Mutating a minibinder against a Clostridium 2',5' RNA ligase family protein

A tryptophan on a beta strand was the most distinctive residue of the target site, a surface built mostly from strands and loops. The target was a Clostridium protein of the 2',5' RNA ligase family, possibly a single domain of it, and the binder was a 75-residue minibinder. Every effect on binding described here, like every structure, was predicted by computer rather than measured.

Target sequence: MDRYVIVNILSGEALKLHEKIVEDVCFKFNVQRQKLPGHITLKAPFETNNIDRIEEVIKAFCNQNSKAPIKIEGINHFRNNVIYMDIHPSREAIKLHENLYTELKKIDFLEWKPNESKNRTFHSTIVSRRIQKKFDDIWNYVNNYNFSFDSYIDNITIMKWTNYRWQTYKKFKL

Starting binder sequence: MVDLDNFRSDDPFLREAHAAVESLRERRRRGDGPQDFEDPDLAEDADLIRRAEAAARGDGERGRISRALLARAAE

Predicted starting complex, target first:
Amino acid sequence: MDRYVIVNILSGEALKLHEKIVEDVCFKFNVQRQKLPGHITLKAPFETNNIDRIEEVIKAFCNQNSKAPIKIEGINHFRNNVIYMDIHPSREAIKLHENLYTELKKIDFLEWKPNESKNRTFHSTIVSRRIQKKFDDIWNYVNNYNFSFDSYIDNITIMKWTNYRWQTYKKFKL
Amino acid sequence: MVDLDNFRSDDPFLREAHAAVESLRERRRRGDGPQDFEDPDLAEDADLIRRAEAAARGDGERGRISRALLARAAE
Repeated sequence: MDRYVIVNILSGEALKLHEKIVEDVCFKFNVQRQKLPGHITLKAPFETNNIDRIEEVIKAFCNQNSKAPIKIEGINHFRNNVIYMDIHPSREAIKLHENLYTELKKIDFLEWKPNESKNRTFHSTIVSRRIQKKFDDIWNYVNNYNFSFDSYIDNITIMKWTNYRWQTYKKFKL
Repeated sequence: MVDLDNFRSDDPFLREAHAAVESLRERRRRGDGPQDFEDPDLAEDADLIRRAEAAARGDGERGRISRALLARAAE
């Protein structure tokens, strides 16, 4: 069994800004950098010995769908656990994710977390690991970043957990 | 009896497992976030908890301390 996650990897100005904020926060507060490049999670982590079947579903999905607009604006948080760049999806991006969810649900061996649904808050994590004691300080600092720009969900990328890091297994363009 | 409020260990695994347990308890104190389950970086702490479960079946000090950590995580 190998461990995977399915994400959209940020690109262009979105990726540059995400990396800048992550470097700033991790240096200033001495907290651990995340082990993925800037991303939006599309399917929560799962384990399988049959990634080829998932690969086929995603390839077909990307051939039948197009990139979808998002707006990246503001910073938000889930409790004191995750601080993230807020993602405001277009109607097309919401539909893209719902359709991907539906196709993946047809795969009988694919693992789903108890609260994992097609109804979600799109986000790109800045920091999340063991930040609880420093949360108020990090939040007060990082919430001063001000940005608003357009981007896209333009790829579906399978990341594989290998040698204590996430590595790109296969990237599919939309 | 293990002092989990002032925990120290020369075992790197036990230090990491203790840190993962403390992070989990802090999240439970404020409540789980709505999409914490999909965060790949939080998944590493979940892996440490699973490894502690495996170690807890052992008879040595690592097993004994892992059992204490798991009891604390369940609180």

A script chose the mutations, all of them in the binder. Each candidate was made from the best design so far, called the incumbent, and compared with it. The first incumbent was the starting design, which could not be placed on the target with confidence.

Candidate 1, S23D+E38D, was predicted to be neutral. It added a negative charge to the binder's first helix and shortened an acidic side chain in the loop that followed. The binder's position was uncertain both before and after, so no contact could be assigned to either mutation. The starting design remained the incumbent.

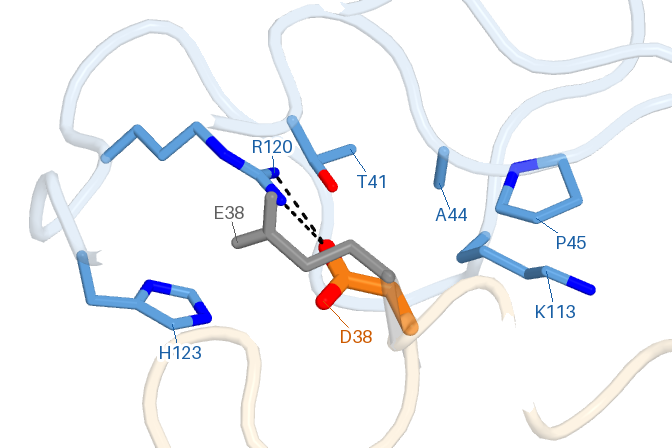
E38D is shown with target T41, A44, P45, K113, R120 and H123, with the old side chain in gray, the new one in orange and the target's residues in blue. Here and below, any dashes link polar atoms that lie close in one sampled model; a bond that most other predictions lack is treated as absent in the text.

With D45E, candidate 2, predicted affinity decreased. This mutation in the binder's second helix kept the charge and lengthened the side chain by one methylene group. Neither version had a reliable binding geometry that could explain the difference, and the mutation was dropped.

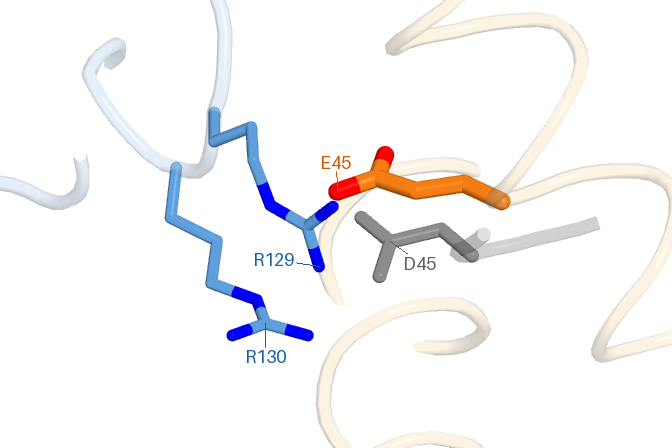
D45E is shown with target R129 and R130.

Candidate 3 carried A20K+P34L and gave a predicted loss. A long, positive side chain replaced alanine in the first helix, and leucine replaced a proline that would have restricted the loop's backbone. The binder still had no settled placement, so the cause stayed unclear, and neither mutation was kept.

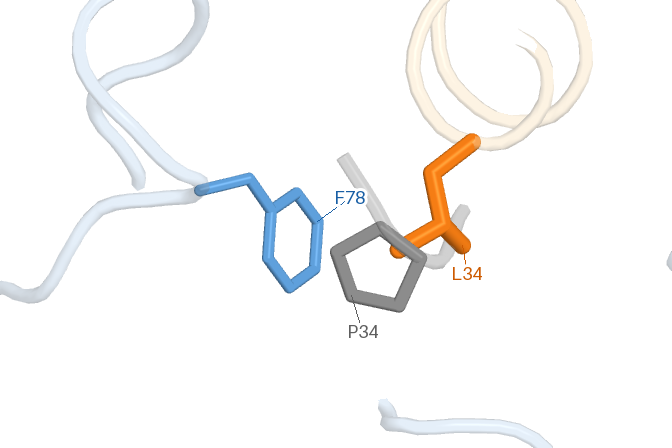
P34L is shown with target F78.

F37W, in candidate 4, left predicted affinity about where it was. The larger aromatic ring in the binder's loop produced no more definite a complex than phenylalanine had, and the incumbent stood.

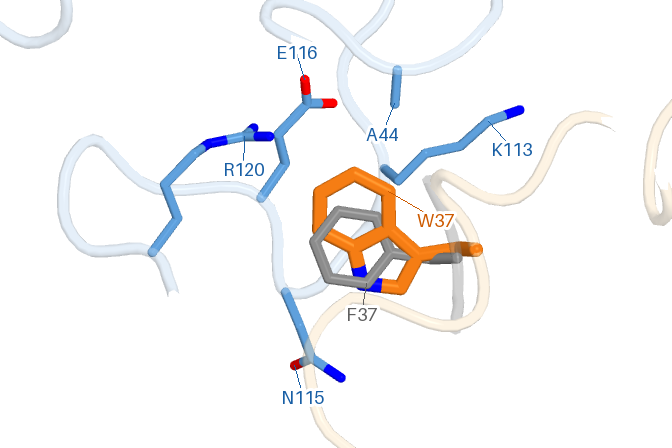
F37W is shown with target A44, K113, N115, E116 and R120.

Candidate 5, G31D+G33S, was predicted to be neutral. Two flexible loop glycines acquired side chains, and this time the model was definite enough to show contacts. Binder D31 formed a salt bridge and a backbone hydrogen bond with target R79, while binder S33 only grazed target F78 and R79. An acid is a natural partner for arginine, but these contacts brought no clear advantage, and the pair was not carried forward.

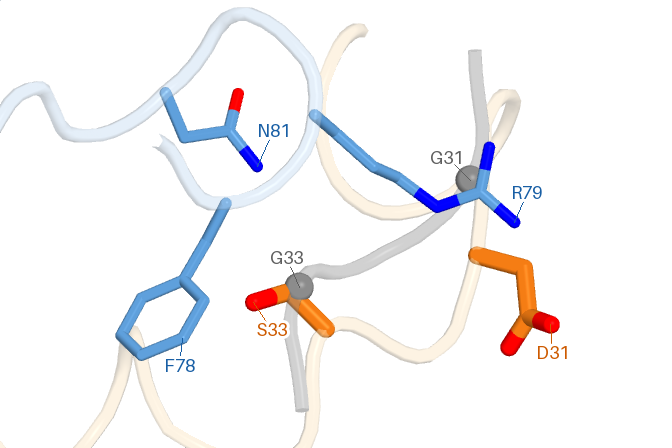
G31D+G33S is shown with target F78, R79 and N81.

For candidate 6, Q35E+P40I, predicted affinity fell. An amide in the loop became an acid, and a proline near the start of the second helix became a branched hydrophobic residue. With no trustworthy contacts on either side of the comparison, the result could not be traced to either mutation, and both were discarded.

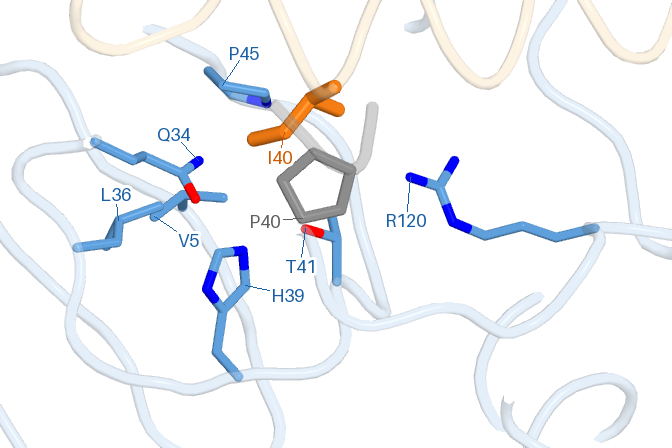
P40I is shown with target V5, Q34, L36, H39, T41, P45 and R120, with the old binder laid onto the new pose.

R27P+R50Q, candidate 7, made little predicted difference. It removed a positive charge from each of the first two helices and introduced a proline, which usually disturbs a helix. The binding geometry remained unresolved, and the starting design stayed in place.

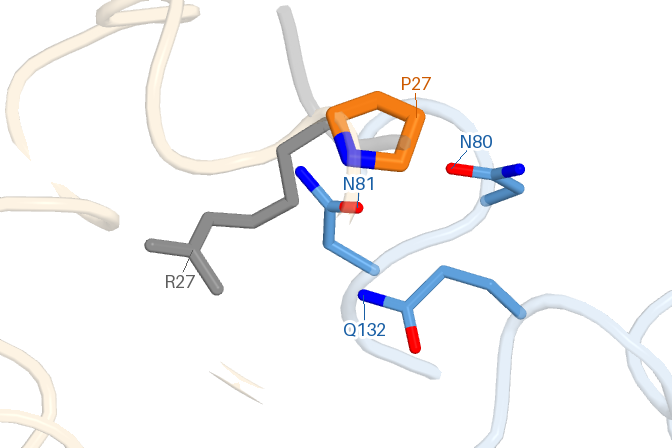
R27P is shown with target N80, N81 and Q132.

Candidate 8, D45Y, was predicted to be deleterious. A bulky, uncharged ring replaced the short acid in the second helix, again without interpretable contacts, and it was not kept. Since glutamate had also done worse here, the position seemed to favor the size of aspartate and not merely its charge.

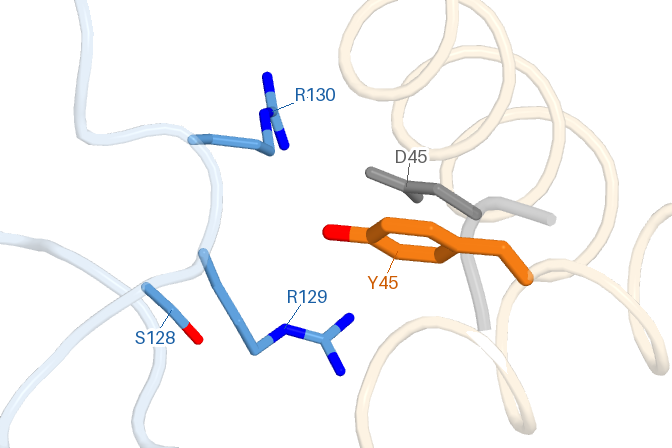
D45Y is shown with target S128, R129 and R130.

Candidate 9 combined S23D+P40F and gave a large predicted gain. Where the incumbent had lacked a defined interface, binder D23 in the first helix now formed a salt bridge with target R130. Binder F40 in the second helix nestled against target V5, L36, P45 and W166, the site's tryptophan. These residues offered a nonpolar surface well suited to a phenyl ring, and covering it may have helped to settle the binder. S23D had already appeared in a neutral pair, which pointed toward P40F, but neither was tested alone. This candidate became the incumbent.

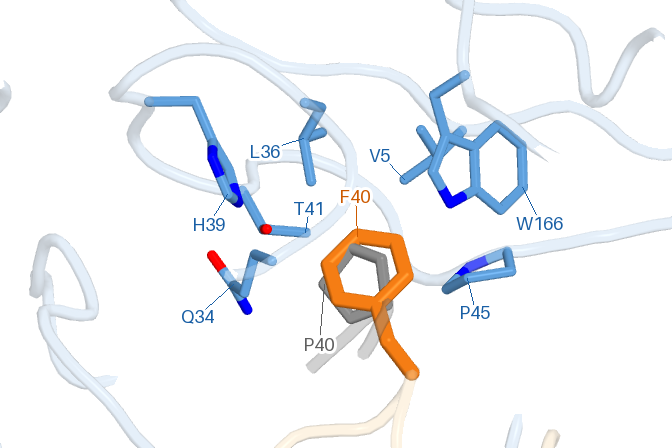
P40F is shown with target V5, Q34, L36, H39, T41, P45 and W166.

With F37Y, candidate 10, predicted affinity increased. This loop residue lay against target N81 both as phenylalanine and as tyrosine, so the contacts did not explain the gain. The added hydroxyl may have suited the polar surroundings, although no new hydrogen bond to the target appeared. F37Y was carried forward in the new incumbent.

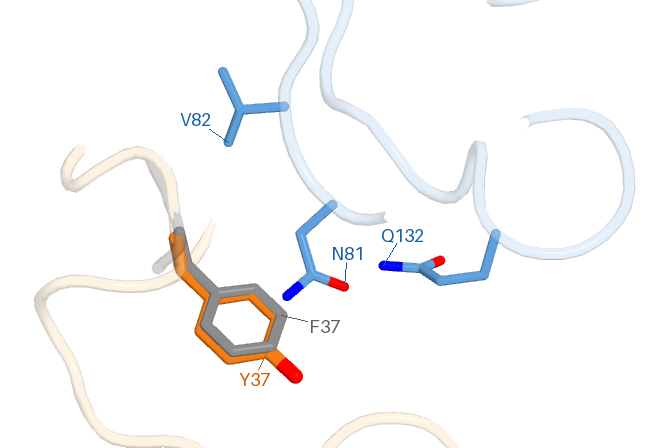
F37Y is shown with target N81, V82 and Q132.

Candidate 11, D45W+L48E, was predicted to be strongly deleterious. Binder D45 had formed salt bridges with target R129 and R130, whereas tryptophan found no stable contact. One turn along the second helix, binder L48 had only brushed those arginines, and its replacement gained a salt bridge to target R129. Elsewhere, binder E16 and A19 lost their contacts with target R130, and binder D41 lost its backbone hydrogen bond to target R129. The new acid apparently could not stand in for the old one, a reading consistent with the earlier losses at binder position 45, though L48E may have done harm of its own. The incumbent was retained.

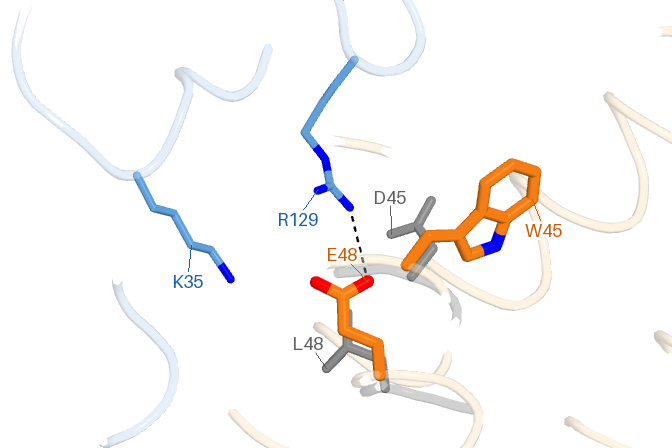
D45W+L48E is shown with target K35 and R129, with the old binder laid onto the new pose.

D32N+Q35H, candidate 12, brought a large predicted loss. In the loop, binder D32 had made a salt bridge with target R79 and a hydrogen bond with target N81. Asparagine, similar in shape but uncharged, held neither. Binder Q35 had been in marginal contact with target F78 and N115, while histidine rested against target F78 and R120. Contacts also shifted along the second helix: binder D47 lost its salt bridge with target R3, binder A43 gained a backbone hydrogen bond to that arginine, and binder E44 gained packing against target K35 and W161. The missing loop charge was a plausible cause, but the two mutations were not separated. Neither was kept.

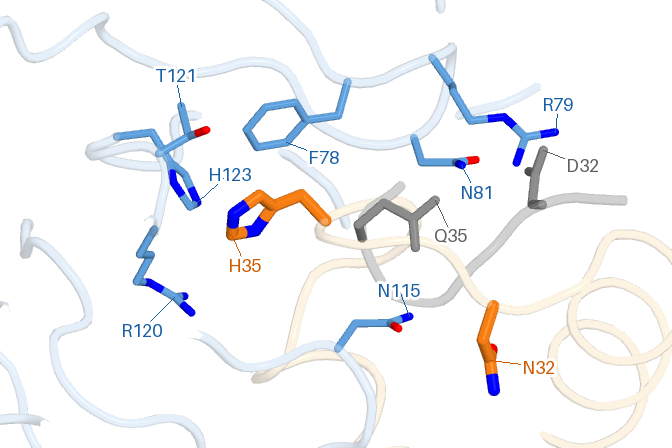
D32N+Q35H is shown with target F78, R79, N81, N115, R120, T121 and H123.

In candidate 13, D23Y+Y37E, predicted affinity decreased sharply. The mutations removed the first-helix acid that had paired with target R130 and the loop ring that had leaned on target N81, and the binder could no longer be placed reliably. The net charge was unchanged, which suggested that the location of acids and rings mattered beyond overall composition. The incumbent stood.

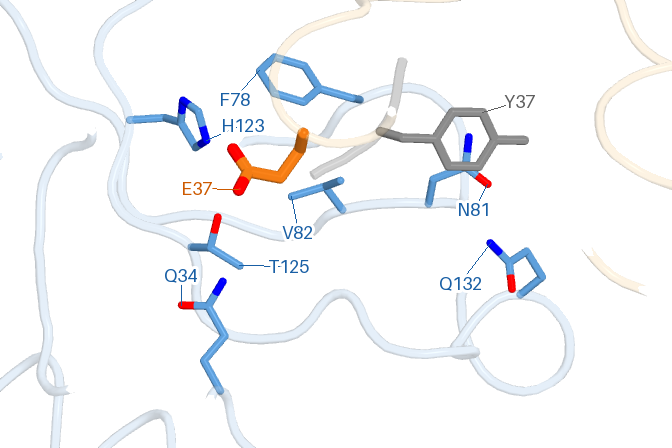
Y37E is shown with target Q34, F78, N81, V82, H123, T125 and Q132, with the variant laid onto the earlier design's pose.

Candidate 14, E38D+D39E, was predicted to be beneficial. At the end of the loop, binder E38 had hydrogen-bonded to target H123 and T125 and packed against target T125 and S128. The shorter aspartate kept both interactions with target T125, gave up the others and hydrogen-bonded to target Q34. At the start of the second helix, binder D39 had made only a salt bridge with target R120. The longer glutamate preserved it, added a hydrogen bond to target T41 and lay against target T41 and P45. With charge conserved, better-matched reach was the likely explanation, though the credit belonged to the pair. This candidate became the incumbent.

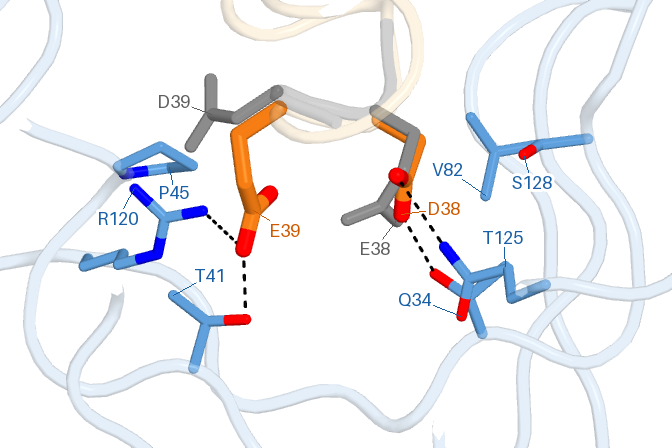
E38D+D39E is shown with target Q34, T41, P45, V82, R120, T125 and S128.

A combination of R30N+F40Q in candidate 15 produced a large predicted loss. Binder R30, in the first helix, had hydrogen-bonded to target N80 while sitting near the like charge of target R79. Asparagine removed both the bond and the possible repulsion, leaving only a faint contact with that arginine. Binder F40 had packed against target V5, L36, H39, P45 and W166, of which glutamine kept only L36, adding a hydrogen bond to target T41. Neighboring binder E39 also lost its packing against target T41 and P45, although binder D23 gained some against target R130. Poorer packing across binder positions 39 and 40 may have caused the loss, and the candidate was set aside.

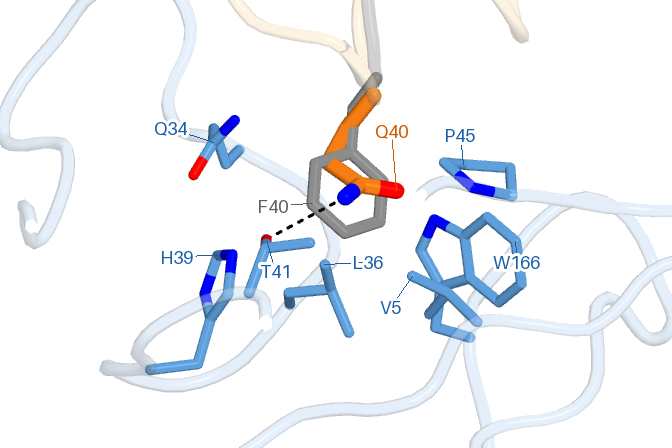
F40Q is shown with target V5, Q34, L36, H39, T41, P45 and W166.

Candidate 16, D23S+R30N, left predicted affinity essentially unchanged. Serine gave up the salt bridge with target R130 and scarcely reached it, while asparagine again lost the hydrogen bond to target N80 and took a positive charge away from target R79. Either both first-helix positions mattered little, or their effects cancelled. The result made F40Q the likelier source of the preceding loss. The incumbent was retained.

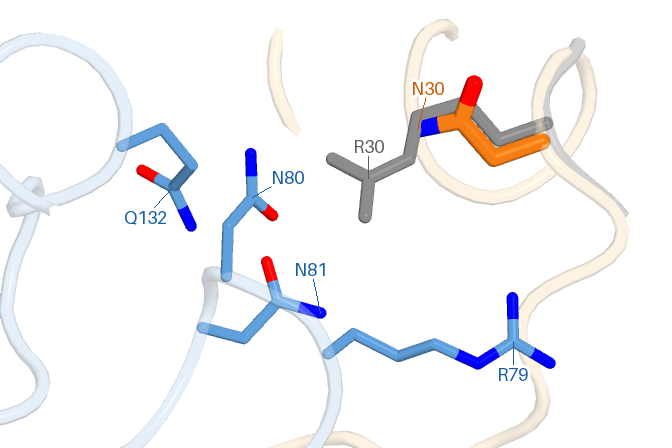
R30N is shown with target R79, N80, N81 and Q132.

A20T+F40N, candidate 17, was predicted to be neutral. Binder position 20, in the first helix, only skimmed target R130 with either side chain. Asparagine at binder position 40 kept just target L36 among the ring's packing partners, but hydrogen-bonded to target H39 and T41. Elsewhere, binder D41 gained a hydrogen bond to target Q34, binder D23 packed against target R130, and binder R27 came near the like charge of target R129. Binder A19, P34 and D38 lost their packing against target R130, N115 and T125, respectively. Well-placed hydrogen bonds may thus have compensated for the ring in a way that glutamine's did not, although a contribution from A20T could not be excluded. The incumbent stayed.

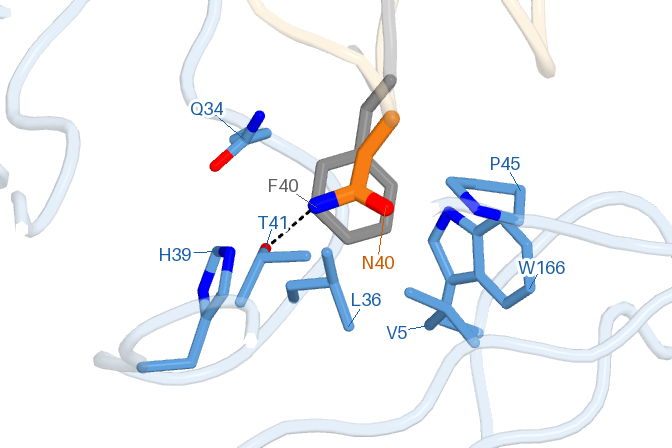
F40N is shown with target V5, Q34, L36, H39, T41, P45 and W166.

With E39K+R50N, candidate 18, predicted affinity dropped steeply. Binder E39 had engaged target T41, P45 and R120, whereas lysine lay against target A44 and put a positive charge beside target R120. Farther along the second helix, binder R50 had formed a salt bridge with target E47 while sitting near the positive target R3, and asparagine made no lasting contact. Turning an attraction into a repulsion probably hurt, but the lost bridge to target E47 could have contributed too. Neither mutation was kept.

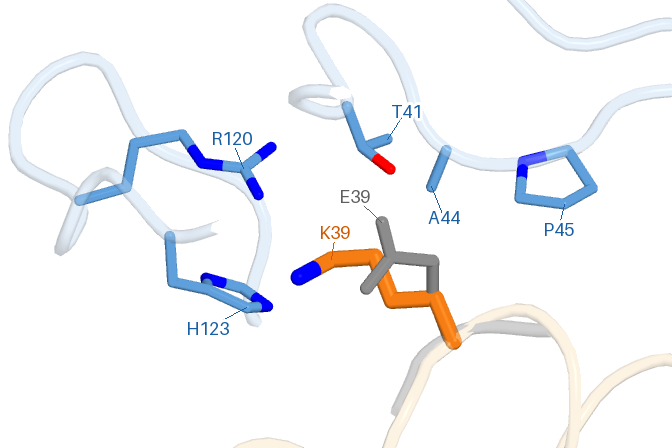
E39K is shown with target T41, A44, P45, R120 and H123.

The best design overall was candidate 14, which carried S23D+F37Y+E38D+D39E+P40F. It showed a large predicted gain over the starting design, and its interface was modelled with confidence.

Final binder sequence: MVDLDNFRSDDPFLREAHAAVEDLRERRRRGDGPQDYDEFDLAEDADLIRRAEAAARGDGERGRISRALLARAAE

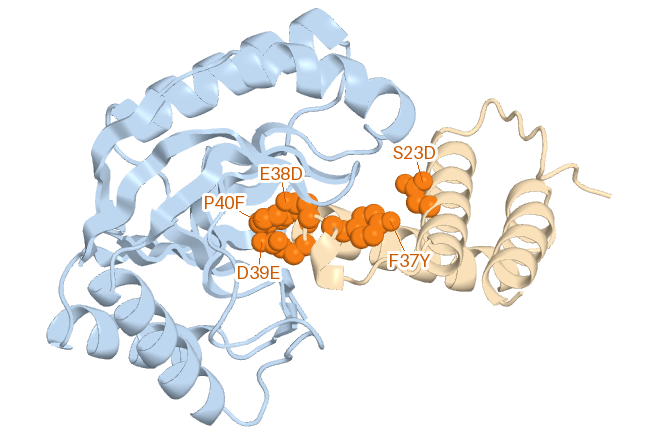
The whole final complex is shown with the target in pale blue, the binder in pale orange and the side chains that differ from the start as orange spheres.

Taken together, the predictions favored an acidic loop and second helix set against the target's basic residues. Binder D32 and D36 paired with target R79, binder E39 with target R120, and binder D47 with target R3. Binder D41, E44 and D45 gathered around target R129, with the glutamate also reaching target K35. Binder E16, D23 and D45 paired with target R130, although the acid at position 23 proved dispensable alongside R30N. Several of these acids were never mutated, so their roles rested on modelled contacts alone. Length counted as well as charge: the preferred binder had aspartate at 45, and aspartate at 38 together with glutamate at 39.

The predictions also favored tyrosine at binder position 37, against target N81, and phenylalanine at binder position 40, against target V5, L36, H39, P45 and W166. A hydrogen-bonding asparagine at 40 did about as well in the company of A20T. The binder changes to avoid were replacing D45 and, on the evidence of paired mutations, neutralizing D32, making position 37 acidic, putting glutamine at 40, or placing a positive charge at 39 beside target R120.